We begin with a nanobody sitting against the strands and loops of its target, the biotin carboxyl carrier protein subunit of acetyl-CoA carboxylase from Bacteroidota.

Here is the target: MATLGIGAGAGAVVPELKAPMPGMVLNLLVEPGQEVAKGDPVIVLEAMKMENVIKAPGDARVKALNVATGTAVEKGHLLITFEAR

And here is the starting design: QVQLVESGGGLVQPGGSLRLSCAASGSISSEYIMGWYRQAPGKQRELVAHINSRGRTNYADSVKGRFTISRDNAKNTVYLQMNSLKPEDTAVYYCNEKSYDDSSDYYYSPIVEDSWGQGTQVTVSS

Every structure and binding outcome we discuss is computed, not measured. Residues are numbered sequentially along each chain, without an antibody numbering scheme.

The binder's CDR3 loop runs alongside a target strand, where its Tyr107, Ser109 and Ile111 pair backbone to backbone with target Lys55, Val53 and Glu51. Binder Lys98 and Asp102 add salt bridges to target Glu51 and Lys55. From CDR2, Arg54 and Arg56 reach target Asp40, while binder Ile33 and Asn52 rest against target Pro41.

All substitutions are in the binder, and each variant is compared with the best design so far, the parent sequence.

## Variant 1: Arg56Asn/Ser109Gly

We alter the binder by Arg56Asn/Ser109Gly, and its predicted grip stays about as it was. Position 56 loses its salt bridge to target Asp40, but still hydrogen-bonds to the target's Glu35 backbone and now touches its Val30. Gly109 keeps the strand pairing without serine's hydrogen bond to target Lys55. New contacts elsewhere in CDR2 may compensate. We keep the starting design.

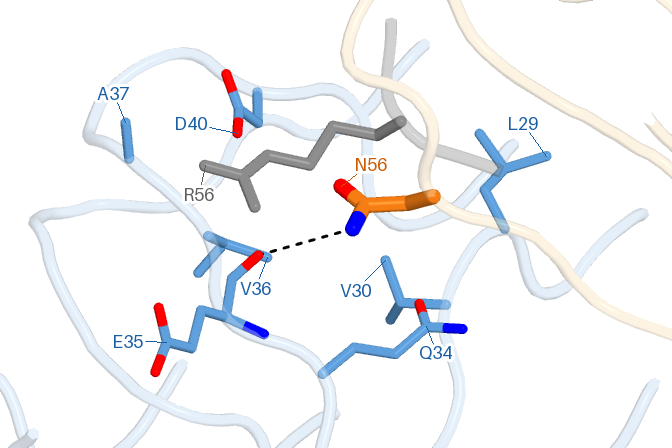
Arg56Asn is shown with the old side chain gray, the new one orange, and target residues, including Val30, Glu35 and Asp40, blue. These views use one predicted model apiece and draw its polar contacts as dashes; the text counts only contacts that most of the models share.

## Variant 2: Ser104Gln

The substitution is Ser104Gln, and the computed verdict is neutral for binding. Neither side chain makes lasting contact with the target from this part of CDR3, which probably explains the indifference. The parent sequence stands.

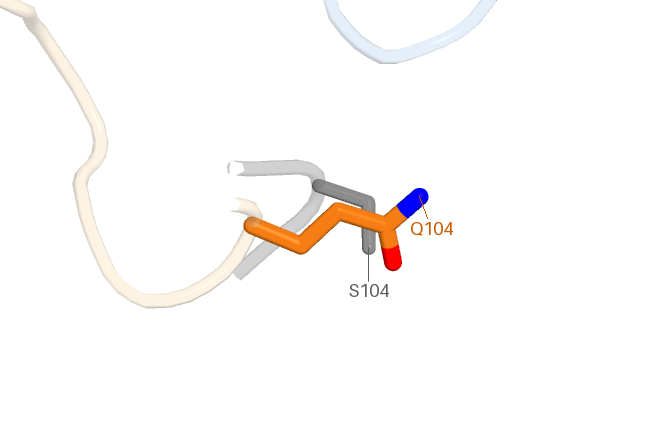
Ser104Gln appears with no target residue near enough to draw.

## Variant 3: Ile111Gly

With Ile111Gly in place, the binder is expected to bind worse. Isoleucine lies against target Val44, Glu51 and Val53, whereas glycine retains only the backbone hydrogen bond to Glu51. Binder Val112 picks up contacts with the strand, but these apparently cannot replace the lost hydrophobic cover. Isoleucine stays.

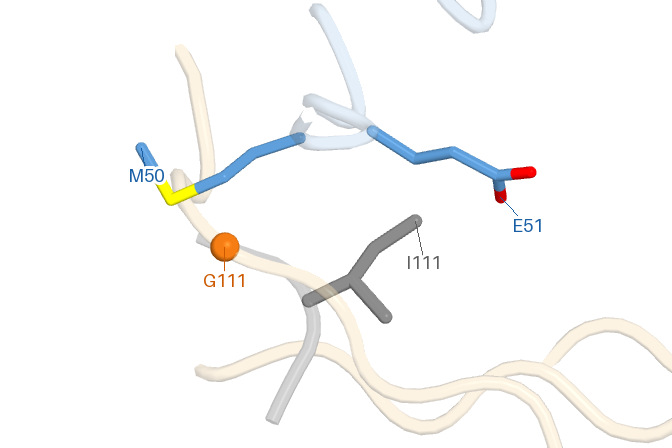
Ile111Gly is shown by target Met50 and Glu51, with the old binder overlaid on the new pose.

## Variant 4: Ser109Gly

For predicted binding, Ser109Gly alone is detrimental. The backbone still pairs with target Val53, but the hydrogen bond to target Lys55 goes. That loss could be responsible, or glycine's flexibility could make the strand costlier to order. Variant 1 shows no such net penalty, so context seems to matter. We retain serine.

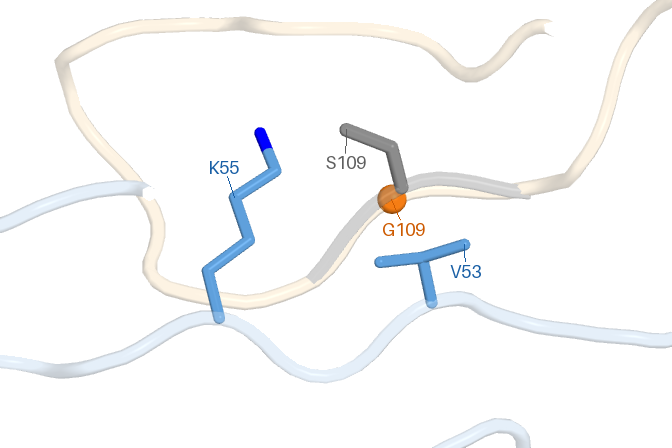
Ser109Gly sits beside target Val53 and Lys55.

## Variant 5: Ser104Asp

Altering the binder by Ser104Asp leaves its modelled grip much the same. Aspartate brings a negative charge but, like serine, finds no steady partner on the target. We do not carry it forward.

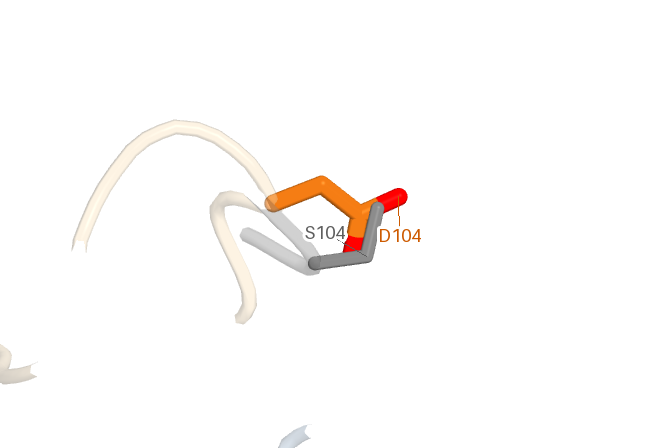
Ser104Asp is shown with no target residue in drawing range.

## Variant 6: Ile28Thr/Tyr100Trp

Next comes Ile28Thr/Tyr100Trp, and the predicted verdict is stabilizing for binding. In CDR3, tyrosine leans on target Val53, and the larger tryptophan ring reaches target Pro41 as well. Position 28, in CDR1, has no steady target contact before or after. Broader nonpolar coverage is a plausible reason, although we cannot separate the two substitutions. Both enter the parent sequence.

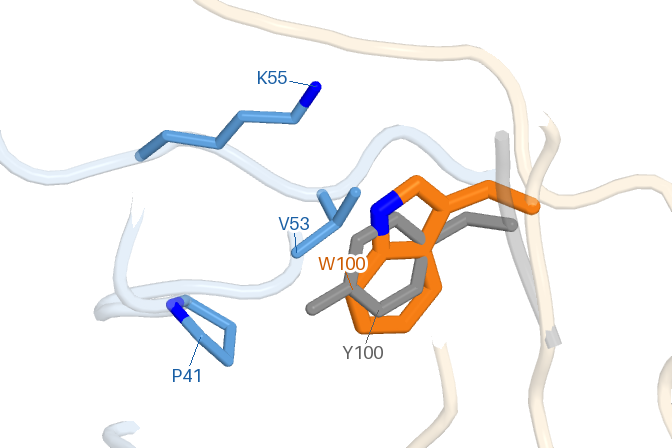
Tyr100Trp appears with target Pro41, Val53 and Lys55.

## Variant 7: Asp114Asn

With Asp114Asn in place, the binder is predicted to bind better. The CDR3 aspartate holds a negative charge close to target Glu51. Asparagine is similar in size but uncharged, and it hydrogen-bonds to that glutamate. We have likely traded a repulsion for an attraction, and the substitution joins the parent sequence.

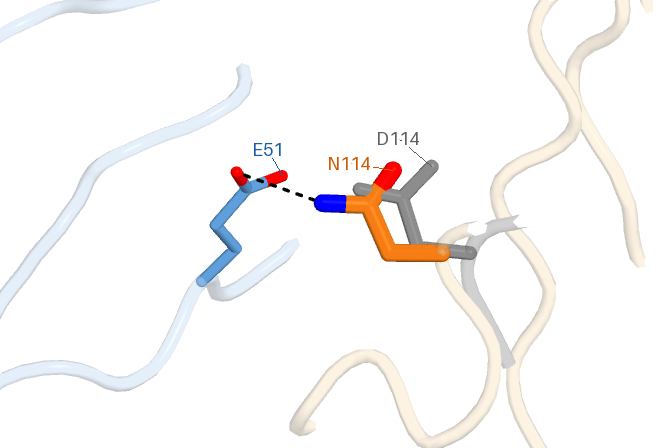
Asp114Asn is drawn with target Glu51.

## Variant 8: Asn58Gly

For computed binding, Asn58Gly is beneficial. In the current parent sequence, this CDR2 asparagine hydrogen-bonds to target Glu31 and Gln34, and glycine gives that up. Elsewhere, binder Leu47 and Arg54 gain contact with target Asn27 and Gly39, while binder Ile33 and Ile111 leave target Leu29 and Val44. The binder may settle differently, but these contacts do not clearly explain the gain. We carry glycine forward.

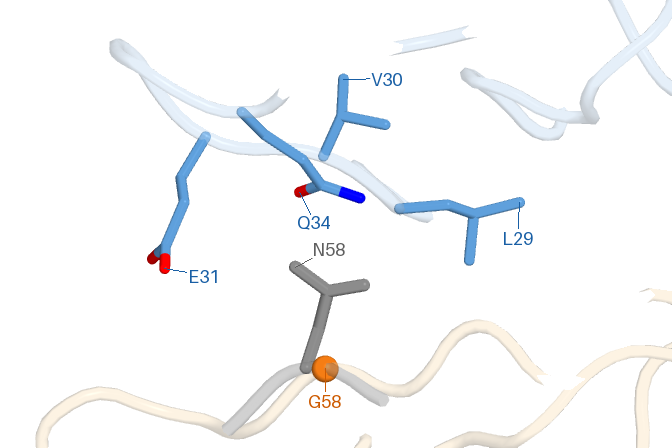
Asn58Gly is shown near target Leu29, Glu31 and Gln34.

## Variant 9: Ser109Ala

We alter the binder by Ser109Ala, and its predicted grip is essentially unchanged. Like glycine, alanine keeps the backbone pairing and loses the hydrogen bond to target Lys55. This makes flexibility the likelier explanation for variant 4, though the parent sequence has since changed. Serine remains.

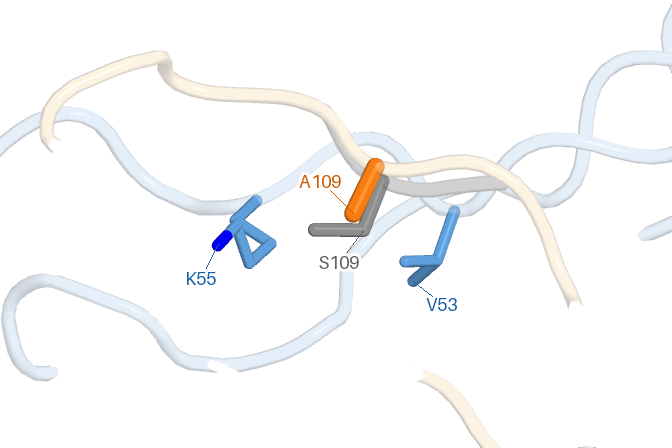
Ser109Ala lies alongside target Val53 and Lys55.

## Variant 10: Arg56Asn/Ile111Leu

The substitutions are Arg56Asn/Ile111Leu, and the modelled verdict is neutral for binding. Asn56 only grazes target Asp40, losing the salt bridge and the bond to the target's Glu35 backbone. Leu111 stays on target Glu51 but withdraws from Asn52 and Val53 on that strand. The contacts do not tell us why these losses cost so little. Neither substitution is kept.

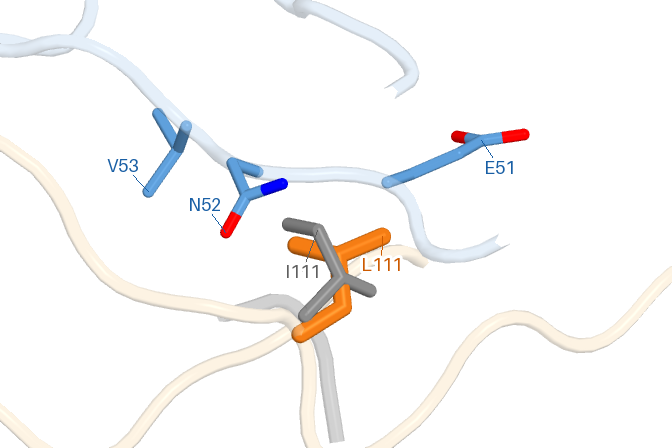
Ile111Leu appears with target Glu51, Asn52 and Val53.

## Variant 11: His50Val/Lys98Asn

With His50Val/Lys98Asn in place, the binder is expected to bind far worse. In CDR2, histidine rests on target Leu29, which the smaller valine merely brushes. In CDR3, asparagine forfeits lysine's salt bridge to target Glu51 and only skims the nearby surface. Lost packing, lost charge pairing or both could account for the drop. We discard the pair.

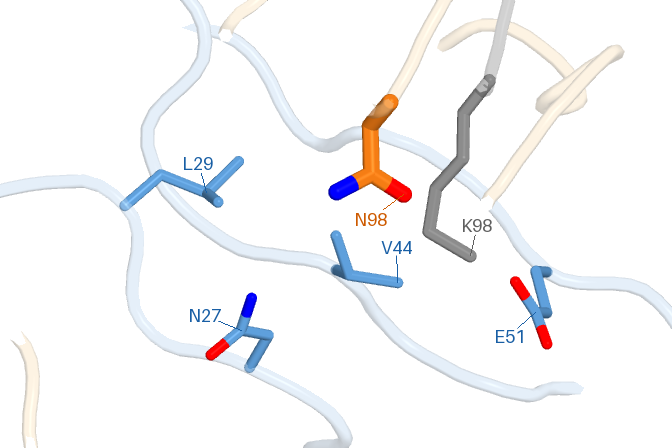
Lys98Asn is drawn among target Asn27, Leu29, Val44 and Glu51.

## Variant 12: Ser109Tyr/Ile111Val

For predicted binding, Ser109Tyr/Ile111Val is strongly detrimental. Tyrosine lays a bulky ring against target Lys55 where serine offers a hydrogen bond, and the shorter valine loses touch with target Asn52 and Val53. Binder Arg54 also ends up near the similarly positive target Lys55. The backbone pairing survives, suggesting a problem of side-chain fit, though we cannot assign it to either substitution. Both are dropped.

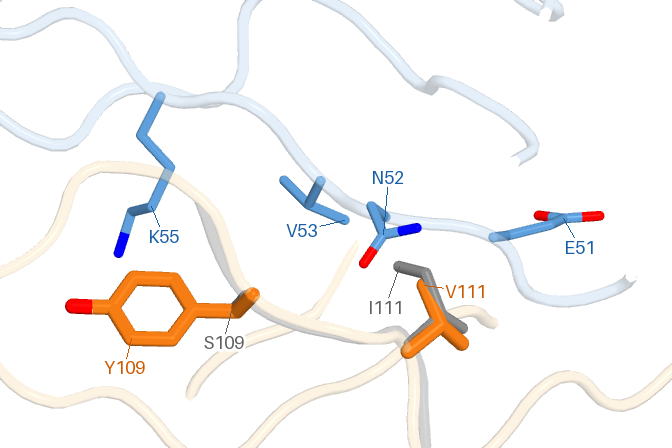
Ser109Tyr/Ile111Val is shown along target Glu51, Asn52, Val53 and Lys55.

## Variant 13: Tyr107Glu

Altering the binder by Tyr107Glu keeps its computed grip roughly level. The ring's contact with target Pro57 disappears, while the backbone hydrogen bond to target Lys55 persists. Perhaps the backbone does most of the work here. The parent sequence is unchanged.

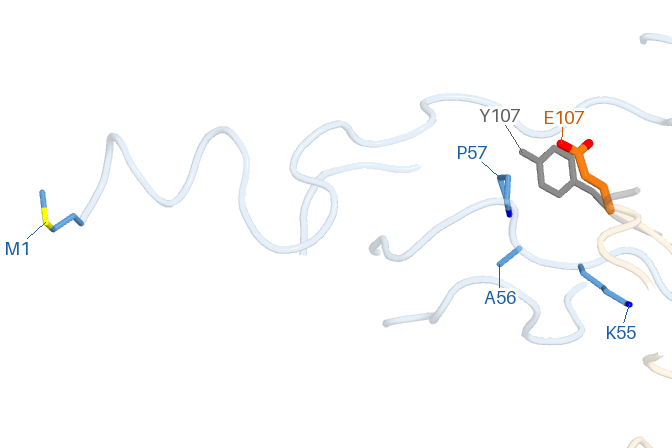
Tyr107Glu sits near target Lys55, Ala56 and Pro57.

## Variant 14: Tyr107Ile/Pro110Glu

Now take Tyr107Ile/Pro110Glu, where the predicted verdict is neutral for binding. Position 107 trades target Pro57 for target Pro20 and keeps its backbone bond. Glu110 settles against target Met50, which proline hardly reaches in the parent sequence. The exchange seems to offer no net advantage, and we adopt neither substitution.

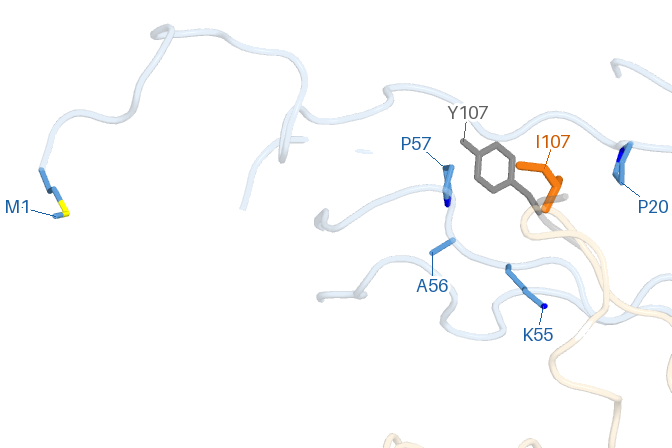
Tyr107Ile appears with target Pro20, Lys55 and Pro57.

## Variant 15: Tyr107Arg

With Tyr107Arg in place, the binder is expected to bind about the same. Again the contact with target Pro57 goes and the backbone bond to target Lys55 holds. Tolerance of either charge suggests that this side chain contributes little. We keep tyrosine.

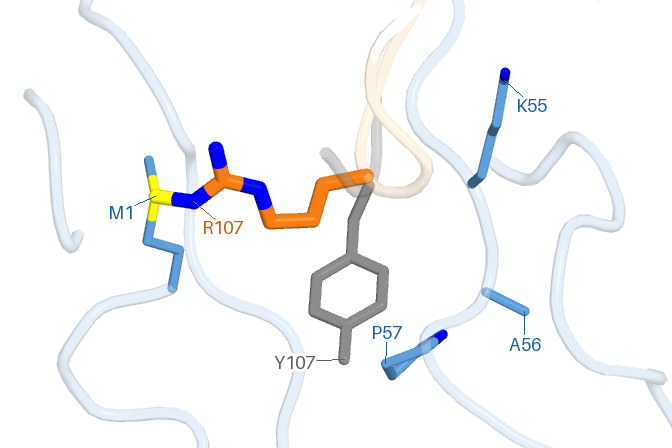
Tyr107Arg is drawn beside target Lys55, Ala56 and Pro57.

## Variant 16: Ser109Gln

For modelled binding, Ser109Gln is neutral. Glutamine preserves the pairing with target Val53 but loses serine's hydrogen bond to target Lys55, which now bonds to the backbone of binder Tyr106. As with alanine, the hydroxyl looks dispensable. The parent sequence stays as it is.

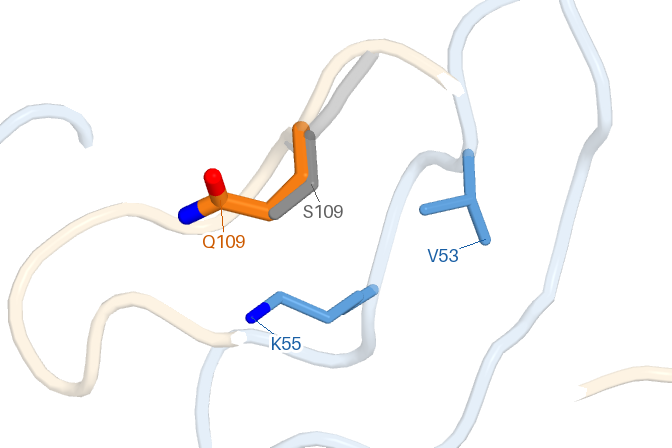
Ser109Gln is shown with target Val53 and Lys55.

## What this target wants

The best design overall carries Ile28Thr/Asn58Gly/Tyr100Trp/Asp114Asn. It is predicted to bind far better than the starting design, and its interface is modelled with confidence.

Its sequence is: QVQLVESGGGLVQPGGSLRLSCAASGSTSSEYIMGWYRQAPGKQRELVAHINSRGRTGYADSVKGRFTISRDNAKNTVYLQMNSLKPEDTAVYYCNEKSWDDSSDYYYSPIVENSWGQGTQVTVSS

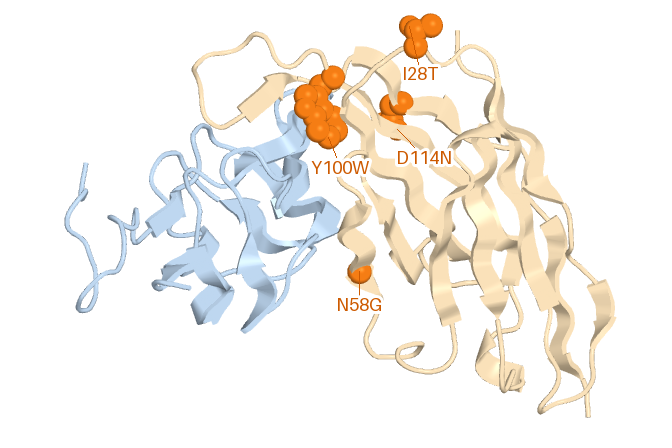
The whole final complex shows the target in pale blue, the binder in pale orange, and side chains that differ from the start as orange spheres.

The predictions favor a CDR3 whose backbone pairs with the target strand from Glu51 to Lys55. Along that stretch, binder position 107 accepts varied side chains, 109 accepts serine, alanine or glutamine, and 111 wants a substantial hydrophobic residue such as isoleucine. Glycine alone at 109 or 111 is best avoided, as is Ser109Tyr/Ile111Val.

Beside the strand, they favor a broad aromatic ring at binder position 100, covering target Pro41 and Val53, although tryptophan is tested only together with Ile28Thr. Around target Glu51, they prefer a neutral hydrogen-bond donor to an acid at binder position 114. Binder Lys98 and His50 are worth preserving, since replacing them together sharply weakens predicted binding.

In CDR2, the predictions prefer glycine to asparagine at position 58. The binder's arginines pair with target Asp40, though Arg56 appears replaceable in the combinations tried. Binder position 104 offers little, probably because it stays clear of the target.